# Fitting a nanobody to an IS110 transposase

An arginine stands on one helix of this target, its positive charge surrounded by acidic neighbours. The protein is an IS110 family transposase from Mycobacteriales, possibly just one domain of it, and the binder is a 116-residue nanobody.

Target: MALRQRVWIGIDVGKASHHVCVVDDRGKPCWAGKIGNDQRSIESVIDRARETAIELRWAIDLTSPLAALLITTLLAASEQVDVPRIFRSRFG

Starting nanobody: EVQLVESGGGQVETGGSLRLSCQASGSISSLFRIAWFRQRPGKEREFVATILIKTGTITYGSSVKGRFTISRDNAKSTVYLQMNSLKPEDTAVYYCYAKGRYYSSWGQGTQVTVSS

Numbering runs sequentially along each chain, with no antibody scheme. Every structure and outcome here comes from computation rather than an assay.

That arginine is the target's R50, and the binder's F32, R33, K99 and R101 all start in contact with it. Nearby, the binder's F37, F47 and T50 rest against the target's I54. Each mutant is built on the running best and compared with it.

## 1. F32I

Introduced into this binder, F32I is a predicted setback for binding. F32, in CDR1, lies against the target's R50, and the isoleucine mutant finds no reliable docking position. A flat ring may suit arginine better than a branched chain does.

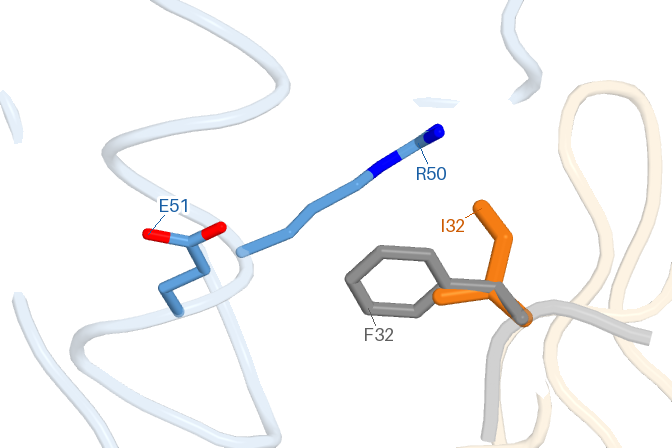
F32I beside target R50 and E51, with the old side chain gray, the new one orange and target residues blue. Throughout, dashed lines are the polar contacts of just the one model drawn; a bond that most other predictions lack is treated as absent in the text.

## 2. Y103N

Y103N: a worse binder, by prediction. This CDR3 tyrosine only grazes the target's S78, yet with asparagine the placement becomes uncertain. So faint a contact does not explain the loss.

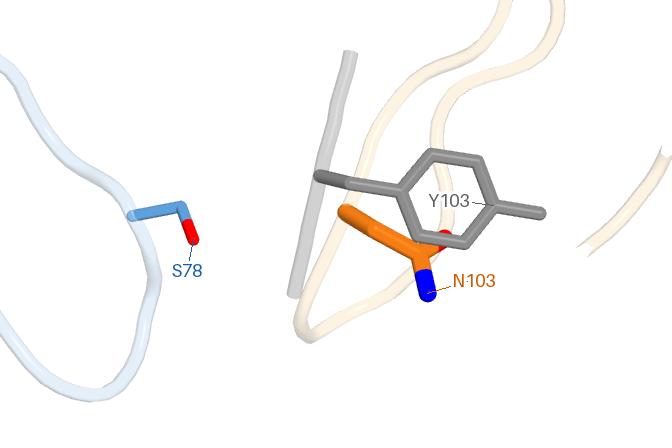
Y103N near target S78.

## 3. F32L, T50G and R101W

Together, F32L, T50G and R101W are expected to weaken binding. Beforehand, F32 and R101 touch the target's R50, while T50 in CDR2 leans on its I54. The mutant has no dependable arrangement, and no single replacement can be blamed.

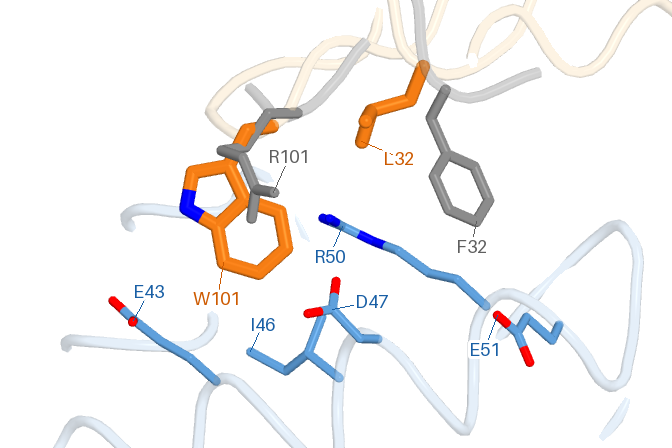
R101W and F32L with target E43, I46, D47, R50 and E51.

## 4. R101W

The CDR3 replacement R101W, alone, is predicted to strengthen binding to the target. Arginine offers only a backbone hydrogen bond to the target's R50. Tryptophan keeps that bond and settles against E43, I46, R50 and A77, probably gaining by covering their nonpolar surfaces with its broad ring. This becomes the running best.

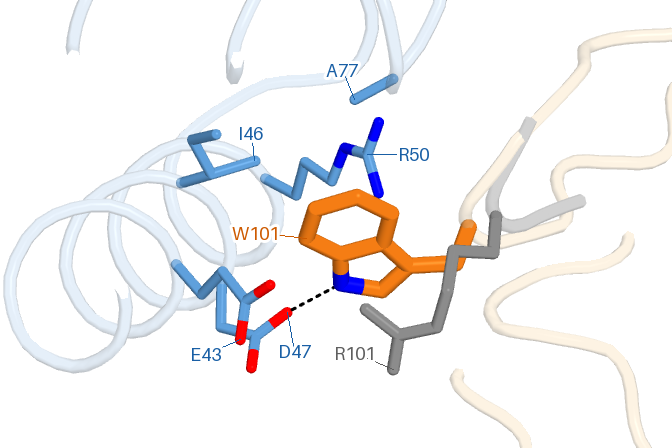
R101W among target E43, I46, D47, R50 and A77.

## 5. F32Y

The F32Y form of the binder is predicted to grip the target far less tightly. F32 now touches both R50 and E51 on the target, and adding a hydroxyl leaves no trustworthy model of the complex. The contacts do not reveal why.

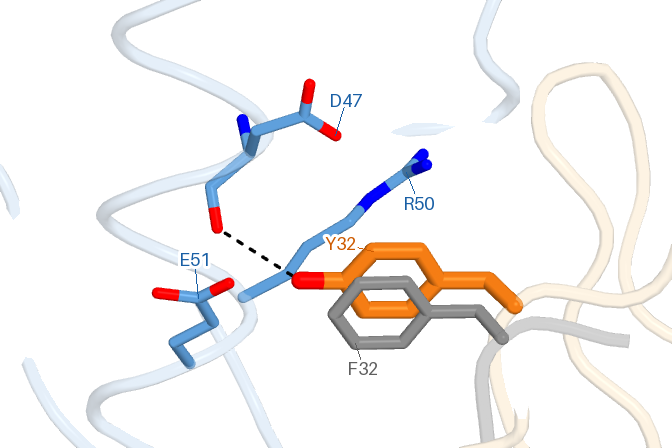
F32Y beside target D47, R50 and E51.

## 6. R33I, T57D and Y97W

Once R33I, T57D and Y97W are introduced, the modelled interaction weakens sharply. R33, in CDR1, lies against the target's L3 and I54 and hydrogen-bonds to the R50 backbone, whereas T57 and Y97 have no stable partners. The mutant fails to dock convincingly. Losing R33 is a plausible cause, but it is not isolated here.

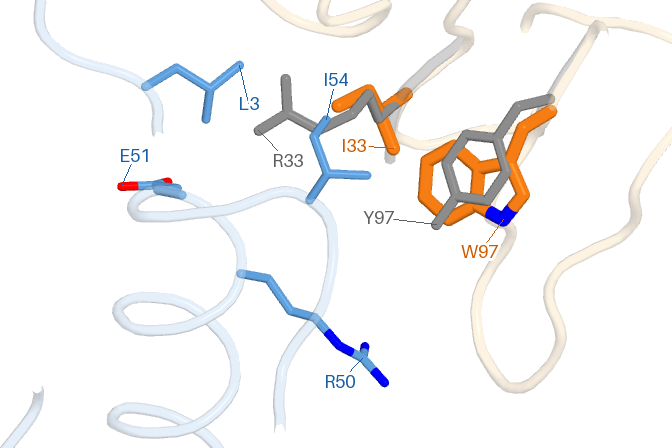
R33I and Y97W, overlaid on the earlier design's pose, with target L3, R50, E51 and I54.

## 7. K99R, G100A and Y102D

Introduced together, K99R, G100A and Y102D are a predicted improvement for binding. Like the lysine, R99 forms a salt bridge with the target's E79 and sits near the like-charged R50. It stops packing against R50 but adds a hydrogen bond to the A77 backbone.

A100 skims R50 as glycine did, and D102 trades a backbone hydrogen bond to S78 for light contact with A76, A77 and S78. Elsewhere, F32 lets go of the target's E51, and R33 of I54. The credit cannot be divided yet, and all three enter the running best.

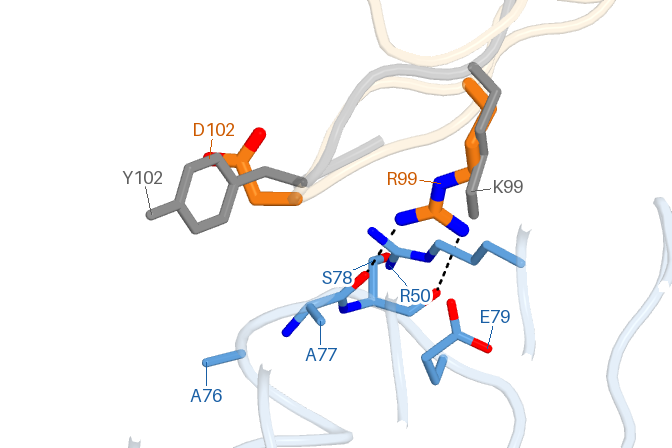
K99R and Y102D with target R50, A76, A77, S78 and E79.

## 8. R33D

R33D: a much worse binder, by prediction. R33 touches the target's L3 and bonds to the R50 backbone, while the aspartate mutant cannot be placed reliably. A short acid probably lacks the reach, and it cannot donate arginine's side-chain hydrogen bonds.

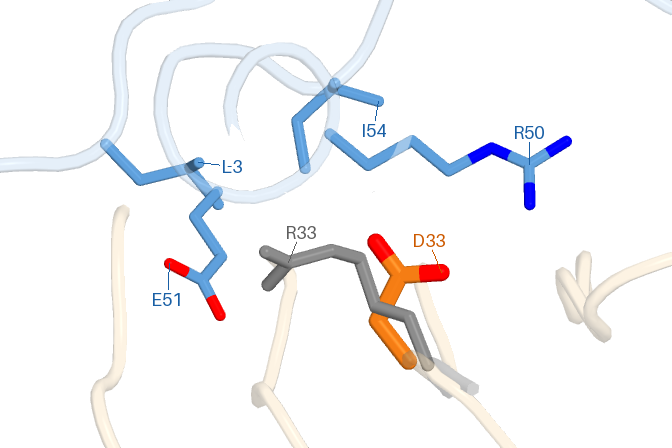
R33D near target L3, R50, E51 and I54.

## 9. S104R

S104R is expected to improve binding. This CDR3 serine has no lasting contact, but arginine hydrogen-bonds to the backbone of the target's S78, which its length likely brings within reach. The framework's F47 also gains packing against the target's Q5. S104R joins the running best.

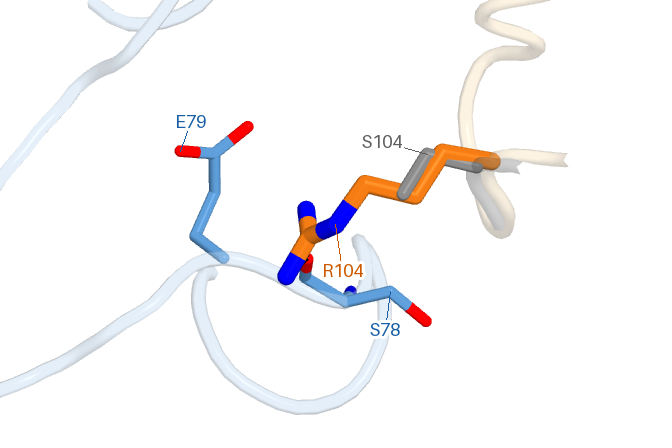
S104R near target S78 and E79.

## 10. F32G, L52K and W101R

The CDR replacements F32G, L52K and W101R are predicted to weaken binding to the target. G32 loses contact with R50. In CDR2, K52 turns packing against the target's E51 into a salt bridge, and R101 exchanges tryptophan's packing for salt bridges to E43 and D47.

Other contacts shift too: the binder's Y97 gains I54, for example, while R33 loses its bond to R50. The new charge pairs apparently fail to repay the losses.

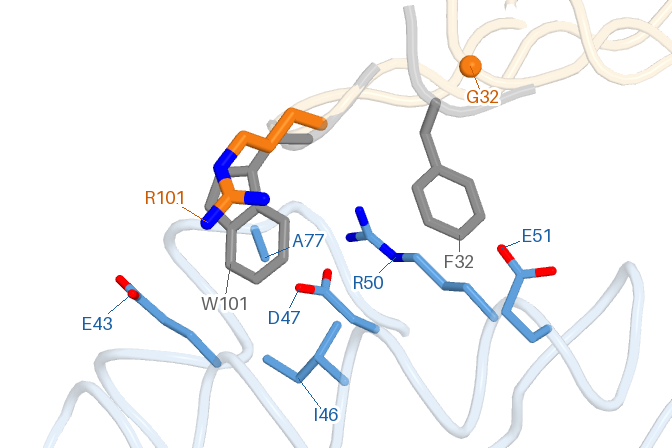
W101R and F32G with target E43, I46, D47, R50, E51 and A77.

## 11. F32Y

On the current running best, the F32Y form is predicted to grip the target about as tightly. Tyrosine lies against R50 as phenylalanine does, though R33 loses the target's L3 and L52 loses E51. The same replacement fared far worse in mutant 5, so its effect seems to depend on the rest of the binder. F32 stays.

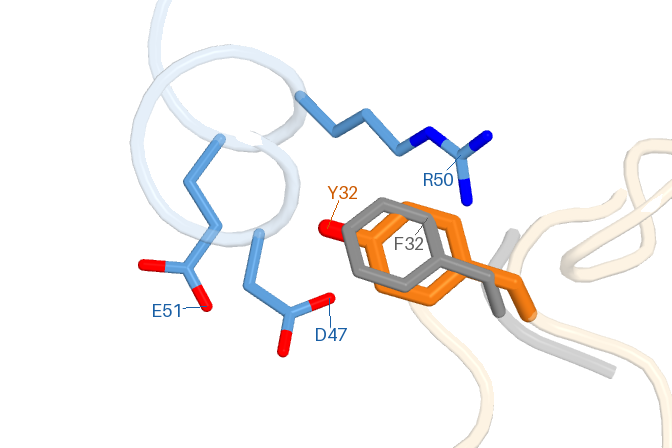
F32Y alongside target D47, R50 and E51.

## 12. W101R

Once W101R is introduced alone, the computed interaction weakens. Arginine keeps the backbone bond to the target's R50 and forms a salt bridge with D47, but gives up the packing on E43, I46, R50 and A77. As in mutant 4, covering this patch appears to be what counts, perhaps because water competes with an exposed salt bridge.

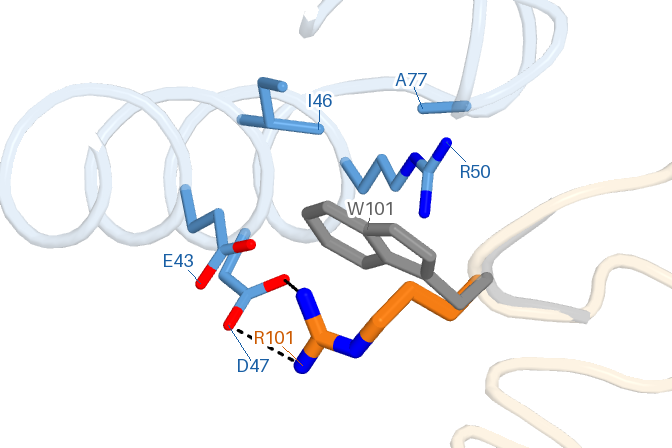
W101R among target E43, I46, D47, R50 and A77.

## 13. W101F

Introduced into this binder, W101F is a predicted setback for binding. Phenylalanine retains the target's E43, I46 and A77, along with the backbone bond, but no longer packs against R50. Tryptophan's larger ring system seems necessary to span the whole patch.

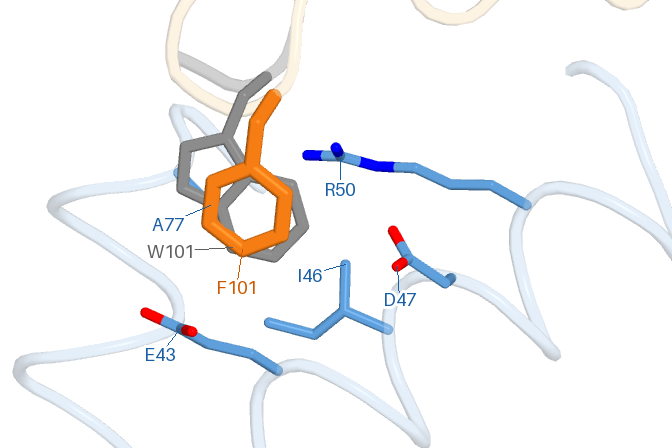
W101F among target E43, I46, D47, R50 and A77.

## 14. R99K

R99K: a far worse binder, by prediction. R99 now hydrogen-bonds to the target's backbone at both A77 and S78. Lysine preserves the A77 bond and the E79 salt bridge but loses S78. Since the charge is unchanged, arginine's wide, flat set of donors probably makes the difference, which suggests that K99R contributed to mutant 7.

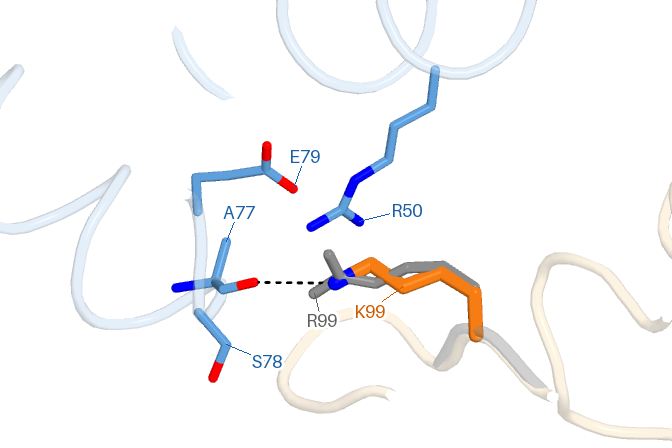
R99K with target R50, A77, S78 and E79.

## 15. D102Q

D102Q is expected to weaken binding. In this CDR3 position, aspartate and glutamine both make a backbone hydrogen bond to the target's S78, so the contacts leave the difference unexplained.

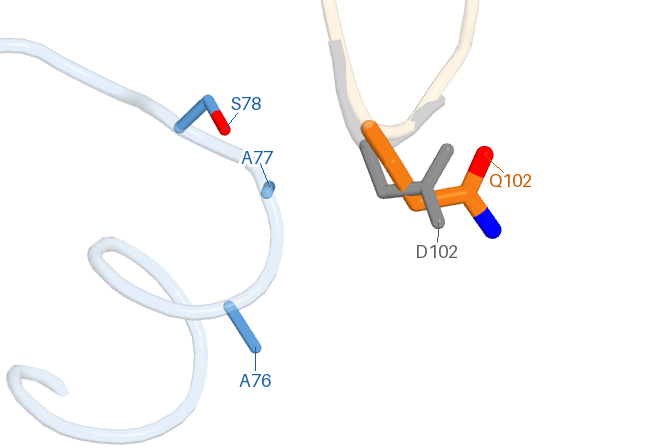
D102Q near target A76, A77 and S78.

## 16. F32Y, L52N and Y103H

The CDR replacements F32Y, L52N and Y103H are predicted to weaken binding to the target. Y32 adds a hydrogen bond to its packing on R50, N52 loses leucine's contact with E51, and H103 merely brushes A77 and S78. F47 also loses the target's L3, and D102 its bond to S78. F32Y alone is neutral on this background, which points tentatively to the other replacements or their combination.

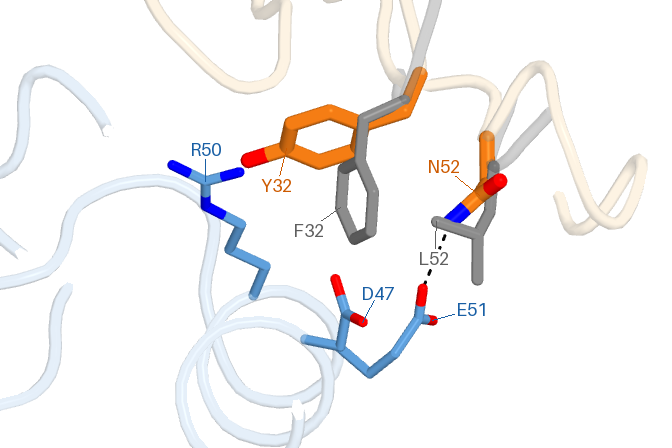
F32Y and L52N with target D47, R50 and E51.

## 17. F32L, R33E and L52T

The form carrying F32L, R33E and L52T is predicted to grip the target far less tightly. The original residues engage the target's L3, R50, E51 and I54, and without them no credible docking emerges. This echoes R33D, although the three replacements cannot be separated.

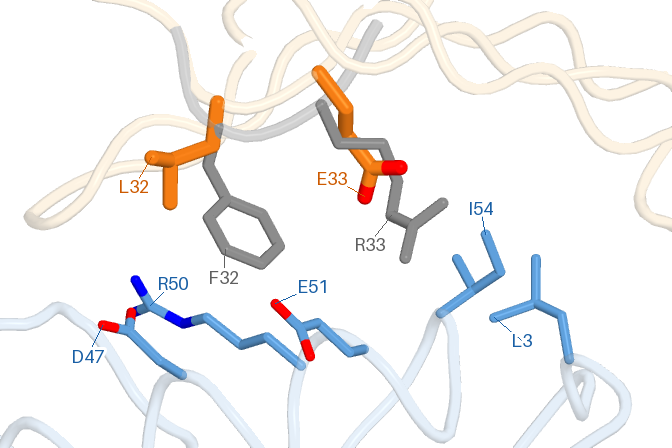
R33E and F32L, overlaid on the earlier design's pose, with target L3, D47, R50, E51 and I54.

## What this target wants

The best design is mutant 9, carrying K99R, G100A, R101W, Y102D and S104R, all in CDR3. It is predicted to bind far better than the starting nanobody, with moderate confidence in the modelled interface.

Best design: EVQLVESGGGQVETGGSLRLSCQASGSISSLFRIAWFRQRPGKEREFVATILIKTGTITYGSSVKGRFTISRDNAKSTVYLQMNSLKPEDTAVYYCYARAWDYRSWGQGTQVTVSS

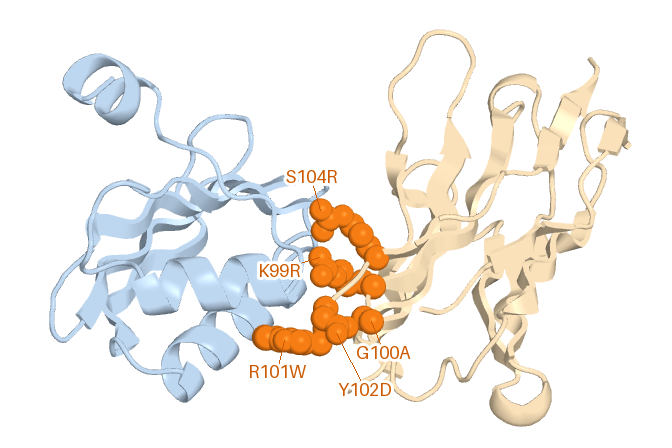
The whole final complex, with the target pale blue, the binder pale orange and side chains that differ from the start as orange spheres.

The predictions favor tryptophan at binder position 101, spanning the target's E43, I46, R50 and A77. They favor arginines at 99 and 104, which reach the target's backbone around S78, with R99 also pairing with E79. Aspartate does better than glutamine at 102, and tyrosine better than asparagine at 103, for unclear reasons.

In CDR1, they favor phenylalanine at 32 against R50 and arginine at 33 across L3 and I54. The binder's F37, F47, T50, L52 and T59 supply further packing, and E44 pairs with the target's R6, though none of these is tested alone.

The changes to avoid, by these predictions, are an acid at 33, lysine at 99, loss of the ring at 32, and trading tryptophan at 101 for a smaller ring or a salt bridge.